# Fitting a nanobody to a clostridial DUF1330 protein

A glycine sits in one of the helices at this binding site, leaving a patch of surface with no side chain. The target is a DUF1330 domain-containing protein from Clostridia, possibly one domain of it, and the binder is a nanobody. All structures and binding changes described here are computational predictions, not observations.

Target sequence: MEVDVLSLDINVEEFRKFKKSEDQGPVVMLNLLKFKPDGGAQRYGRYASQVEKMVTDRGGKTVYAGLAGELLTGSEEWDAVLLVRYPSRQAFLDMIKSAEYQKAHKDREAALERAVLYETRPGDLRSMGV

Starting nanobody: QVQLVESGGGLVQAGGSLRLSCTASGYPFRLLTMAWYRQAPGKERELVAAIGRRGSTKYADSVKGRFTISRDNTKNTVSLQMDSLKPEDTAVYYCNAELFSFSNFRVTNFWGQGTQVTVSS

Modelled complex:
């Protein structure tokens, strides 16, 4: 059930490791998005506007969003980059299993030609001189 | 403000070909999703073909295999090659650009003035 919500192309072993992690700290989810050209961005907008409250209700926040510009190196082309912070892995898991998210996720599936969702652990920006 | 200028419409006999072109200005072209729509007399405007920022395409079923959409990001142009034209393809063809904004999660659409394509039997 939780696997179905995320995507048909979920990495099952990676998801299992994510769920079993004892790290209670915040996570930042990297989203790389490629919109379907026939209205995909509009459908993604409907999804995102619904999910924004679901994220903030669970203590999360979008910390970066941008349209991809020039691909200066590499070969993987994307339309947009989105970084969403959750206070814990459990906050993310609680969101994706909710009935309200499962309904909204259909618009995400209809919007995207392909996507990446990558879990990251936030670094200590103070040590980076910012 | 995105401005779109179409060219290449005209009168052609059934079975013939036309190439439509649209030049965009006023915004970085590489950030726009581009499309061609058409509207025949008495009908609603319909999607003909769309092309994403990175070149993925979608076609209406009625034109698959006959029409080809392409974009040239160095010339800020989107083109529609129309082959094996039929009288049913007669319509005004409109260039469309889409710009998505994360600020409000909305798409803004920009339209050209349209170019007439007439296919005679």
């Amino acid at each position: 059930m939780e696997v179905d919500v995320l995507s048909l192309d979920i990495n099952v072993e990676e998801f299992r490791k994510f769920k079993k992690s004892e790290d209670q700290g915040p996570v930042v989810m990297l989203n790389l998005l490629k919109f379907k050209p026939d209205g995909g961005a509009q459908r993604y907008g409907r999804y995102a506007s619904q999910v924004e409250k679901m994220v903030t209700d669970r203590g999360g926040k979008t910390v970066y969003a941008g349209l991809a510009g020039e691909l200066l190196t590499g070969s993987e082309e994307w339309d947009a980059v989105l970084l969403v912070r959750y206070p814990s892995r459990q906050a993310f898991l609680d969101m994706i299993k909710s009935a309200e998210y499962q309904k909204a996720h259909k618009d995400r599936e209809a919007a995207l030609e392909r996507a990446v969702l990558y879990e990251t652990r936030p670094g200590d920006l103070r040590s980076m001189g910012v | 403000q995105v401005q779109l200028v179409e060219s290449g419409g005209g009168l052609v006999q059934a079975g013939g070909s036309l190439r439509l072109s649209c030049t965009a200005s006023g915004y970085p072209f590489r950030l726009l999703t581009m499309a061609w729509y058409r509207q025949a007399p008495g009908k609603e405007r319909e999607l003909v073909a769309a092309i994403g920022r990175r070149g993925s395409t979608k076609y209406a079923d009625s034109v698959k295999g006959r029409f080809t959409i392409s974009r040239d990001n160095t010339k800020n142009t989107v083109s529609l090659q129309m082959d094996s034209l039929k009288p049913e393809d007669t319509a005004v063809y409109y260039c469309n650009a889409e710009l998505f904004s994360f600020s409000n999660f909305r798409v803004t659409n920009f339209w050209g003035q349209g170019t007439q394509v007439t296919v005679s039997s």

Numbering runs sequentially along each chain, without an antibody scheme. Every replacement is in the nanobody. Each variant is built on the reference, the best design so far, and ranked against it for predicted binding.

## Variant 1

Q: What does G52S+F105I do to the starting design?

A: It ranks far worse. In the reference, CDR3's Phe105 lies across a target helix at Gly45, Ala48, Ser49 and Glu52, while CDR2's Gly52 grazes the target's Pro37. The variant has no reliable pose. Branched isoleucine may cover the helix less well than a flat ring, or serine may crowd the proline.

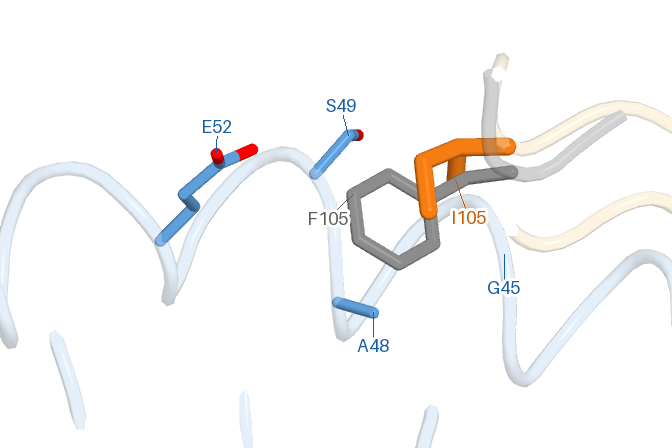
F105I overlaid on the earlier pose near Gly45, Ala48, Ser49 and Glu52, with the old side chain gray, the new one orange and target residues blue. In every panel, a dashed line is a polar contact in that particular model; the description keeps to bonds found in a majority of the models.

## Variant 2

Q: How does A50S+S56H fare?

A: Far worse than the reference. In CDR2, Ala50 rests against the target's Pro37 and Ser56 hydrogen-bonds to its Glu113. Serine makes the first contact more polar, and histidine may not reproduce the short hydroxyl's geometry at the second. No dependable pose emerges.

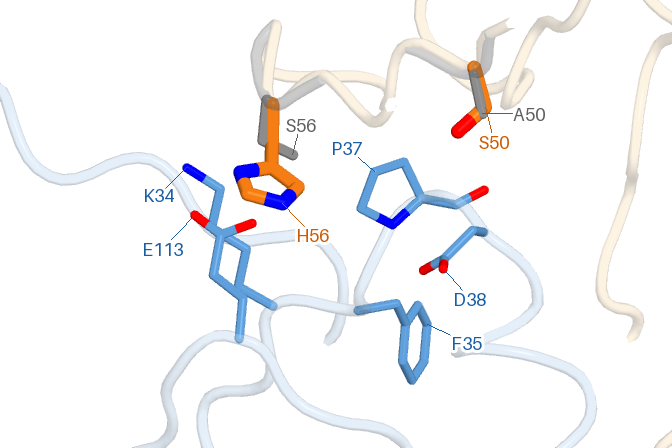
S56H and A50S overlaid on the earlier pose, near target Pro37 and Glu113.

## Variant 3

Q: Where does K58F+L99P rank?

A: Far below the reference. CDR2's Lys58 lies against the target's Asp38, and CDR3's Leu99 just brushes its Leu67. Phenylalanine removes a positive charge beside an acid, while proline could distort CDR3. Either might explain why the placement becomes uncertain.

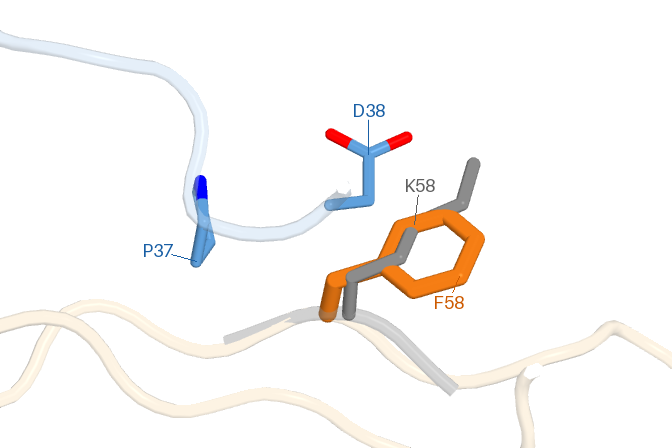
K58F beside target Pro37 and Asp38.

## Variant 4

Q: What follows from R30S+R54Y?

A: The ranking is about the same, so the reference stays. CDR1's Arg30 packs and forms a salt bridge with the target's Glu70; serine offers a hydrogen bond instead. In CDR2, Tyr54 keeps arginine's packing on the target's Glu77 but drops its hydrogen bonds to the Gly69 and Trp78 backbone.

Neighbors adjust. The binder's Leu31 now meets the target's Gly69, and its Arg53 gives up packing and a backbone bond at Asp79 while gaining a backbone bond at Gly69. Gains and losses appear to balance.

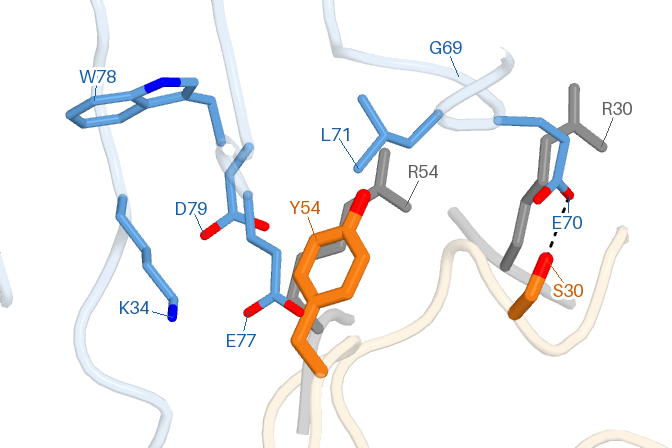
R54Y and R30S near target Gly69, Glu70, Glu77 and Trp78.

## Variant 5

Q: What is the effect of R53W+F100V?

A: The variant ranks far worse, and its position on the target is unresolved. CDR2's Arg53 hydrogen-bonds to the backbone of the target's Ala68 and Asp79, also packing against Asp79 and pairing with its charge. Tryptophan cannot recreate that network. In CDR3, valine probably covers less of the target's Ala41 and Gly45 than Phe100 does.

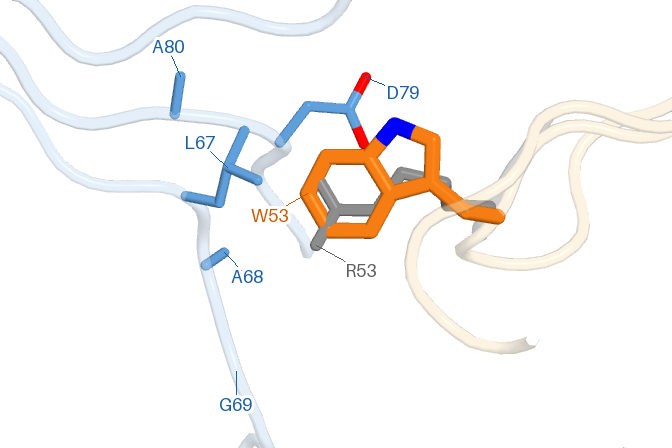
R53W near target Ala68, Gly69 and Asp79.

## Variant 6

Q: How does R53V+F105T compare?

A: It ranks far worse, with no trustworthy pose. Valine has neither the charge nor the side-chain donors that the binder's Arg53 presents to the target's Asp79 and Ala68. Threonine also removes the ring over the target's Gly45 and Ala48, so two plausible causes overlap.

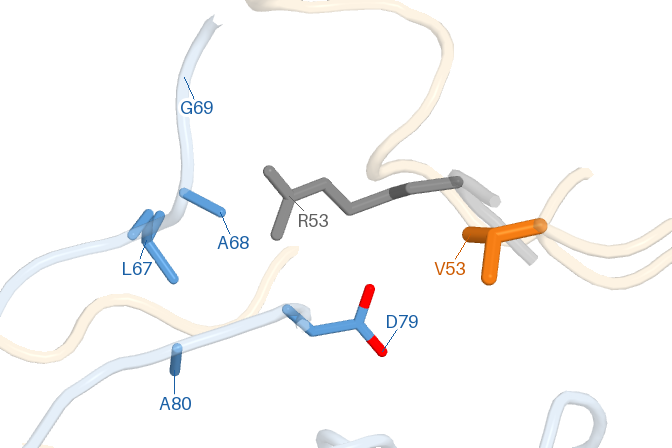
R53V near target Ala68, Gly69 and Asp79.

## Variant 7

Q: What happens with R54T+F102Y?

A: The ranking is far worse, and no clear binding arrangement is found. Threonine may be too short to reach the target's Glu77 as the binder's Arg54 does. CDR3's Phe102 sits on target strand residues Ala65, Gly66 and Ala80, a nonpolar surface where tyrosine's hydroxyl could lack room or a partner.

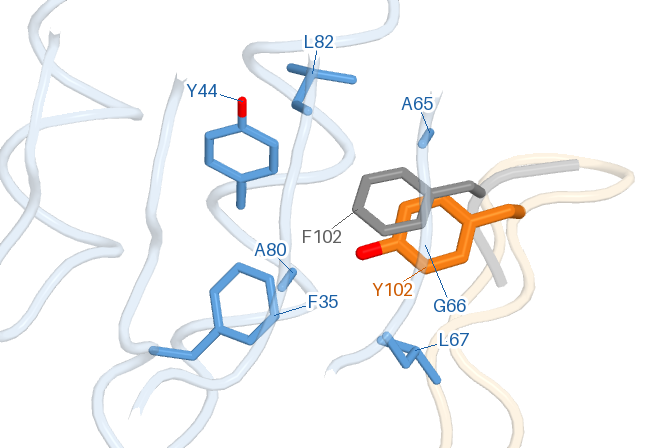
F102Y overlaid on the earlier pose, near target Ala65, Gly66 and Ala80.

## Variant 8

Q: What comes of T57L+V107M?

A: This pair ranks far worse. CDR2's Thr57 only skims the target's Pro37, and CDR3's Val107 nestles against its helical Ala41 and Gln42. Both replacements are longer and lack the original branching near the backbone, but these modest contacts do not explain the loss of a convincing pose.

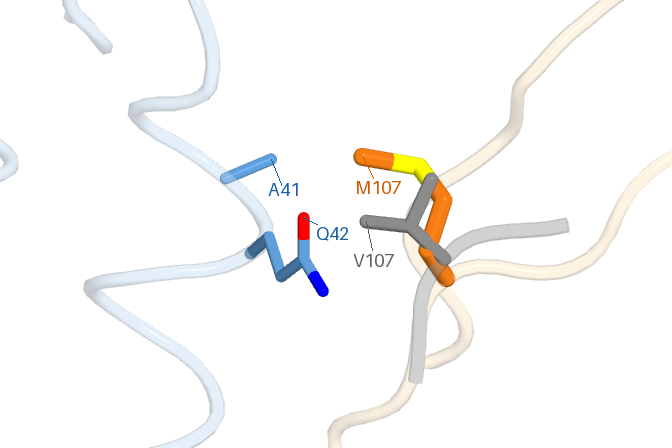
V107M beside target Ala41 and Gln42.

## Variant 9

Q: How is R54K+F105Y ranked?

A: It ranks better and becomes the reference. The binder's Lys54 retains the Glu77 packing and Gly69 backbone bond on the target, losing the bond to Trp78. Its Tyr105 still covers the target's Gly45, Ala48 and Ser49, though no longer Glu52. A flat ring plausibly suits these small residues because it can approach the helix closely. Neither side chain gains a contact, so the improvement itself is unexplained.

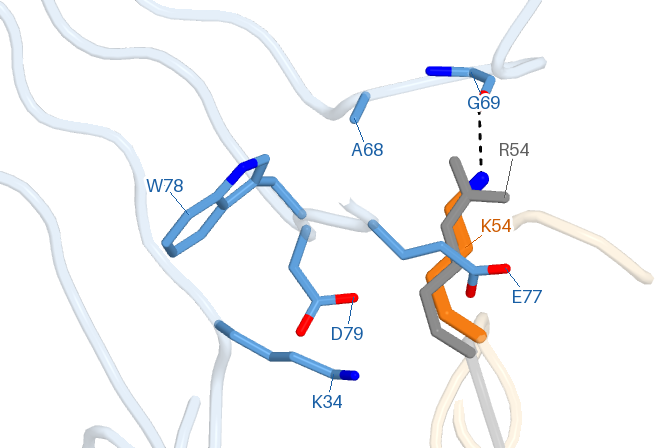
R54K near target Gly69, Glu77 and Trp78.

## Variant 10

Q: What does R53Y+S56G do?

A: It ranks far worse, leaving the docking in doubt. Tyrosine cannot form the binder's Arg53 salt bridge to the target's Asp79, and glycine removes the hydroxyl facing its Glu113. CDR2 thus gives up polar links to both acids at once.

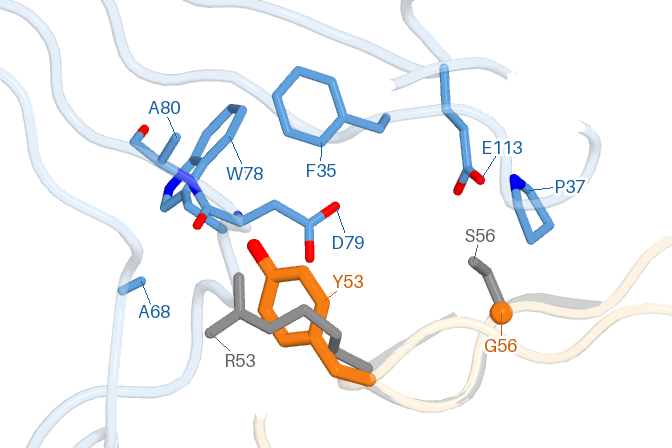
R53Y and S56G overlaid on the earlier pose, near target Ala68, Asp79 and Glu113.

## Variant 11

Q: Where does G52N+S56T land?

A: Far worse in rank, without a settled pose. Threonine keeps a hydroxyl that could bond to the target's Glu113, but adds a methyl group. Asparagine adds bulk where the binder's Gly52 skirts the target's Pro37. Crowding or altered CDR2 geometry could be responsible.

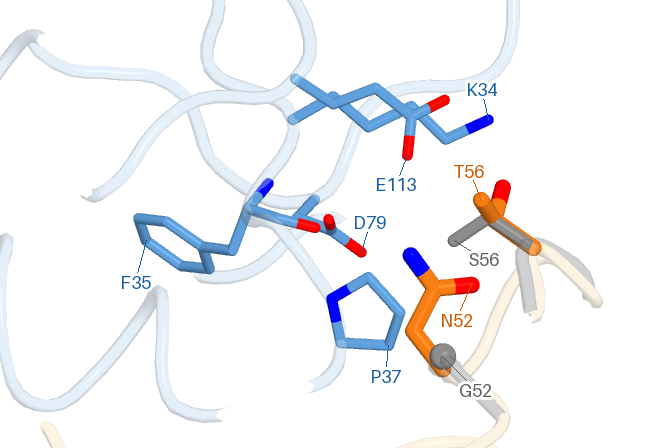
S56T and G52N overlaid on the earlier pose, near target Pro37 and Glu113.

## Variant 12

Q: How does S56W+Y105M perform?

A: It ranks far worse, and the complex cannot be placed with confidence. Tryptophan puts a large ring where the binder's small Ser56 meets the target's Glu113. Methionine is nonpolar but lacks the flat face that Tyr105 lays on the target's Gly45, Ala48 and Ser49.

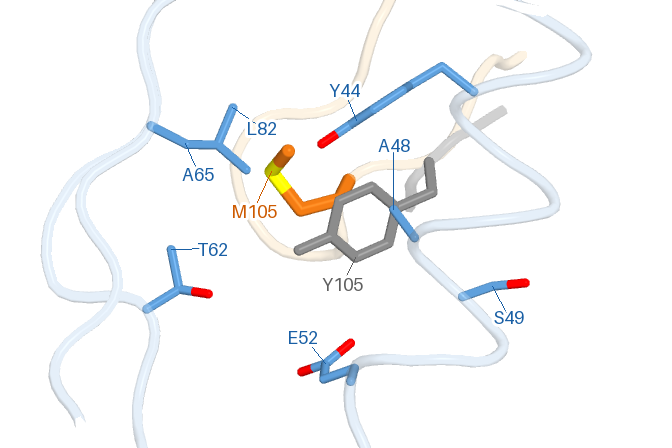
Y105M near target Ala48, Ser49 and Glu52.

## Variant 13

Q: What results from K54H+F102L?

A: A better ranking, so both replacements join the reference. The binder's His54 keeps the packing on the target's Glu77, while the backbone hydrogen bond moves from Gly69 to Trp78. Its Leu102 covers the target's Ala65, Gly66 and Leu67 as phenylalanine does, giving up Ala80. This strand patch seems to accept a nonpolar side chain with or without a ring. Neither replacement can be credited alone.

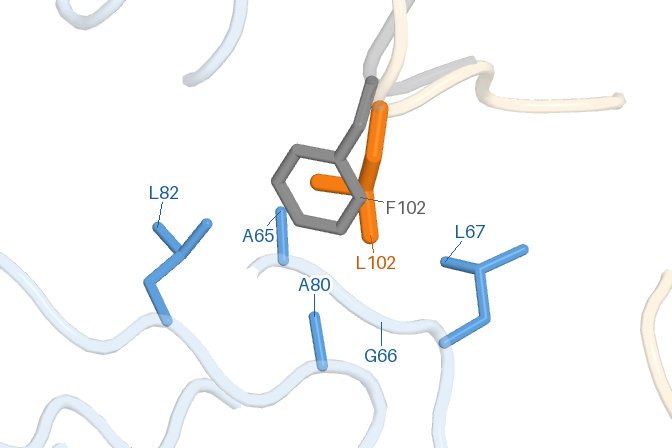
F102L near target Ala65, Gly66, Leu67 and Ala80.

## Variant 14

Q: What is the outcome of R30P+G52R?

A: The design ranks far worse and has no credible pose. Proline removes the binder's salt bridge to the target's Glu70, but variant 4 tolerates that loss. Likelier causes are proline's constraint on CDR1 or arginine's bulk beside the target's Pro37.

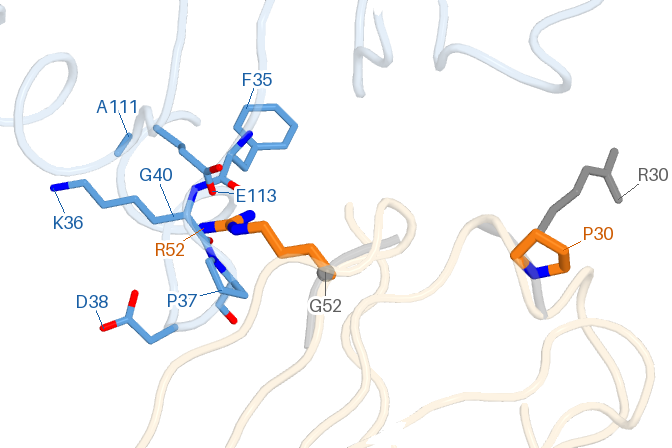
G52R and R30P overlaid on the earlier pose, with target Pro37, Asp38 and Glu113.

## Variant 15

Q: How does T33S+Y105N rank?

A: Far worse, with an uncertain placement. CDR1's Thr33 leans on the target's Pro37, and serine lacks its methyl group. Asparagine substitutes a small polar amide for the binder's ring over the target's Gly45 and Ala48. Both plausibly reduce nonpolar packing.

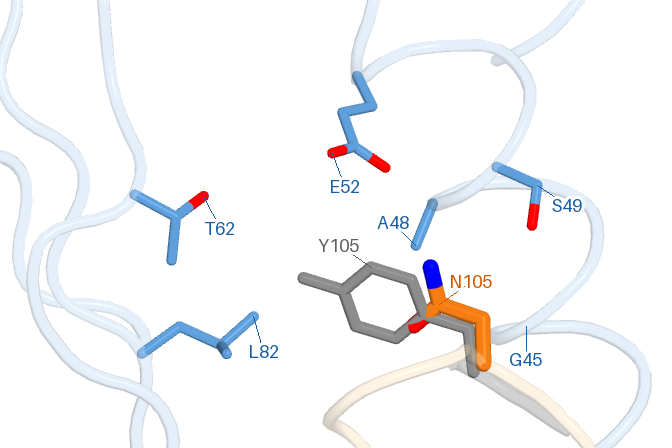
Y105N near target Gly45, Ala48 and Ser49.

## Variant 16

Q: What does R30K+L31Y bring?

A: The variant ranks better and takes over as the reference. In CDR1, Lys30 preserves arginine's packing and salt bridge with the target's Glu70. Leu31 makes only glancing contact with the target's Ala68, whereas Tyr31 settles against Leu67 and Gly69. The added ring packing is the likelier source of the gain, although no variant isolates it.

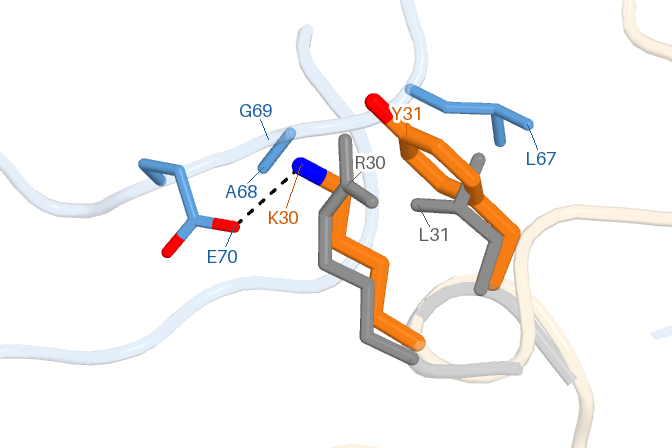
R30K and L31Y beside target Leu67, Ala68, Gly69 and Glu70.

## Variant 17

Q: Where does T33I+Y105V stand?

A: It ranks far worse, and no firm pose is predicted. Isoleucine drops the hydroxyl of the binder's Thr33 and adds bulk against the target's Pro37. Valine probably cannot span the target's Gly45 and Ala48 as Tyr105 does.

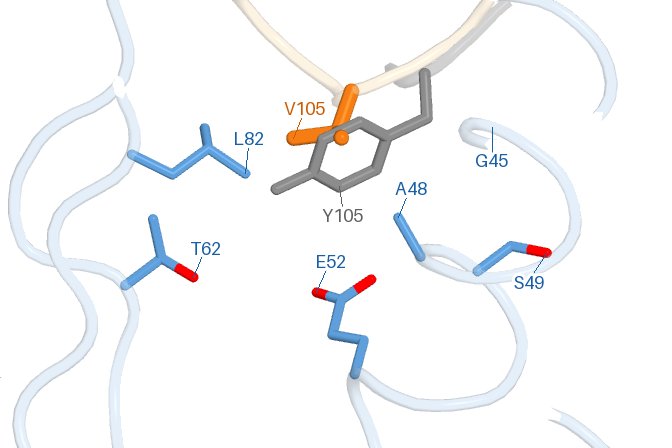
Y105V near target Gly45, Ala48 and Ser49.

## Variant 18

Q: What changes with Y105E+V107P?

A: The ranking becomes far worse. Neither new residue holds a consistent contact, vacating the target's Gly45 and Ala48 as well as Ala41 and Gln42. The binder's Leu102 also leaves the target's Gly66 and Leu67. A new salt bridge from binder Lys58 to target Asp38, and packing of binder Phe100 on target Tyr44, do not compensate. Glutamate's charge and proline's rigidity may together displace CDR3.

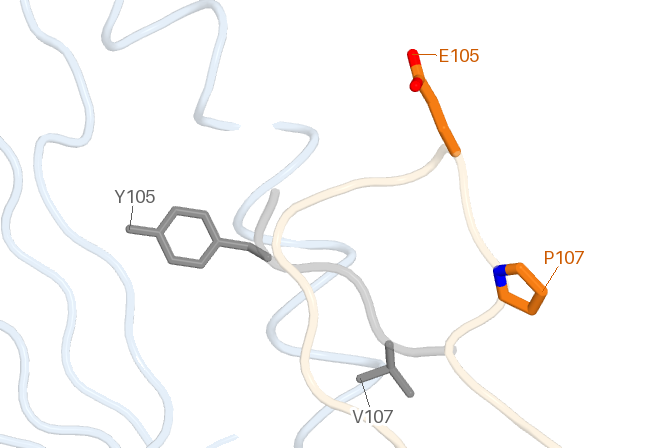
Y105E and V107P, with the old binder overlaid on the new pose and no target residue close enough to draw.

## The resulting design

Variant 16 is the best overall, carrying R30K+L31Y+R54H+F102L+F105Y. It ranks far better than the start, with a confidently predicted interface.

Final nanobody: QVQLVESGGGLVQAGGSLRLSCTASGYPFKYLTMAWYRQAPGKERELVAAIGRHGSTKYADSVKGRFTISRDNTKNTVSLQMDSLKPEDTAVYYCNAELFSLSNYRVTNFWGQGTQVTVSS

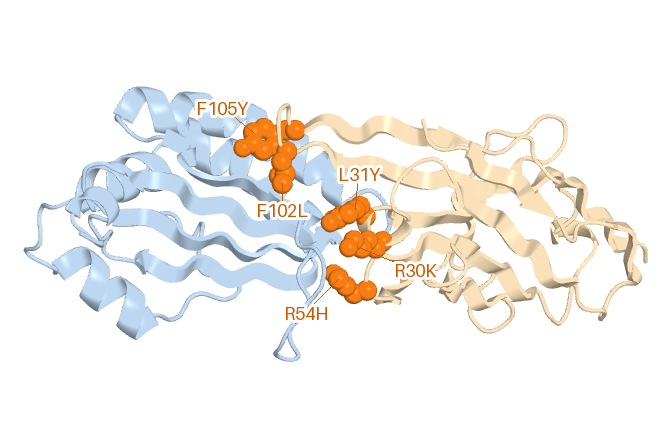
The final complex, with the target pale blue, the binder pale orange and side chains that differ from the start as orange spheres.

## What this target wants

The predictions favor nonpolar CDR3 side chains over the target's small residues. The binder's Phe100 covers Phe35, Ala41 and Gly45, Leu102 covers Ala65 through Leu67, and Val107 meets Ala41 and Gln42. Binder position 105 appears to need an aromatic ring over Gly45 and Ala48. In CDR1, Tyr31 adds another ring against the target's Leu67 and Gly69.

At the acidic loops, they favor keeping the binder's Arg53 for Asp79 and the nearby backbone, Ser56 for Glu113, and Lys58 beside Asp38. Binder position 30 suits a positive charge facing Glu70, though serine is tolerated. Position 54 accepts several side chains that reach the target's Glu77; the final histidine also packs against Lys34 and hydrogen-bonds to Asp79 and the Trp78 backbone. Around the target's Pro37, the binder's compact Thr33, Ala50 and Gly52 are favored.

Since every replacement is tested in a pair, individual causes remain inferences. Still, the predictions argue against removing Arg53 or Ser56, enlarging Gly52, losing the ring at 105, or introducing proline into the binder's contacting loops.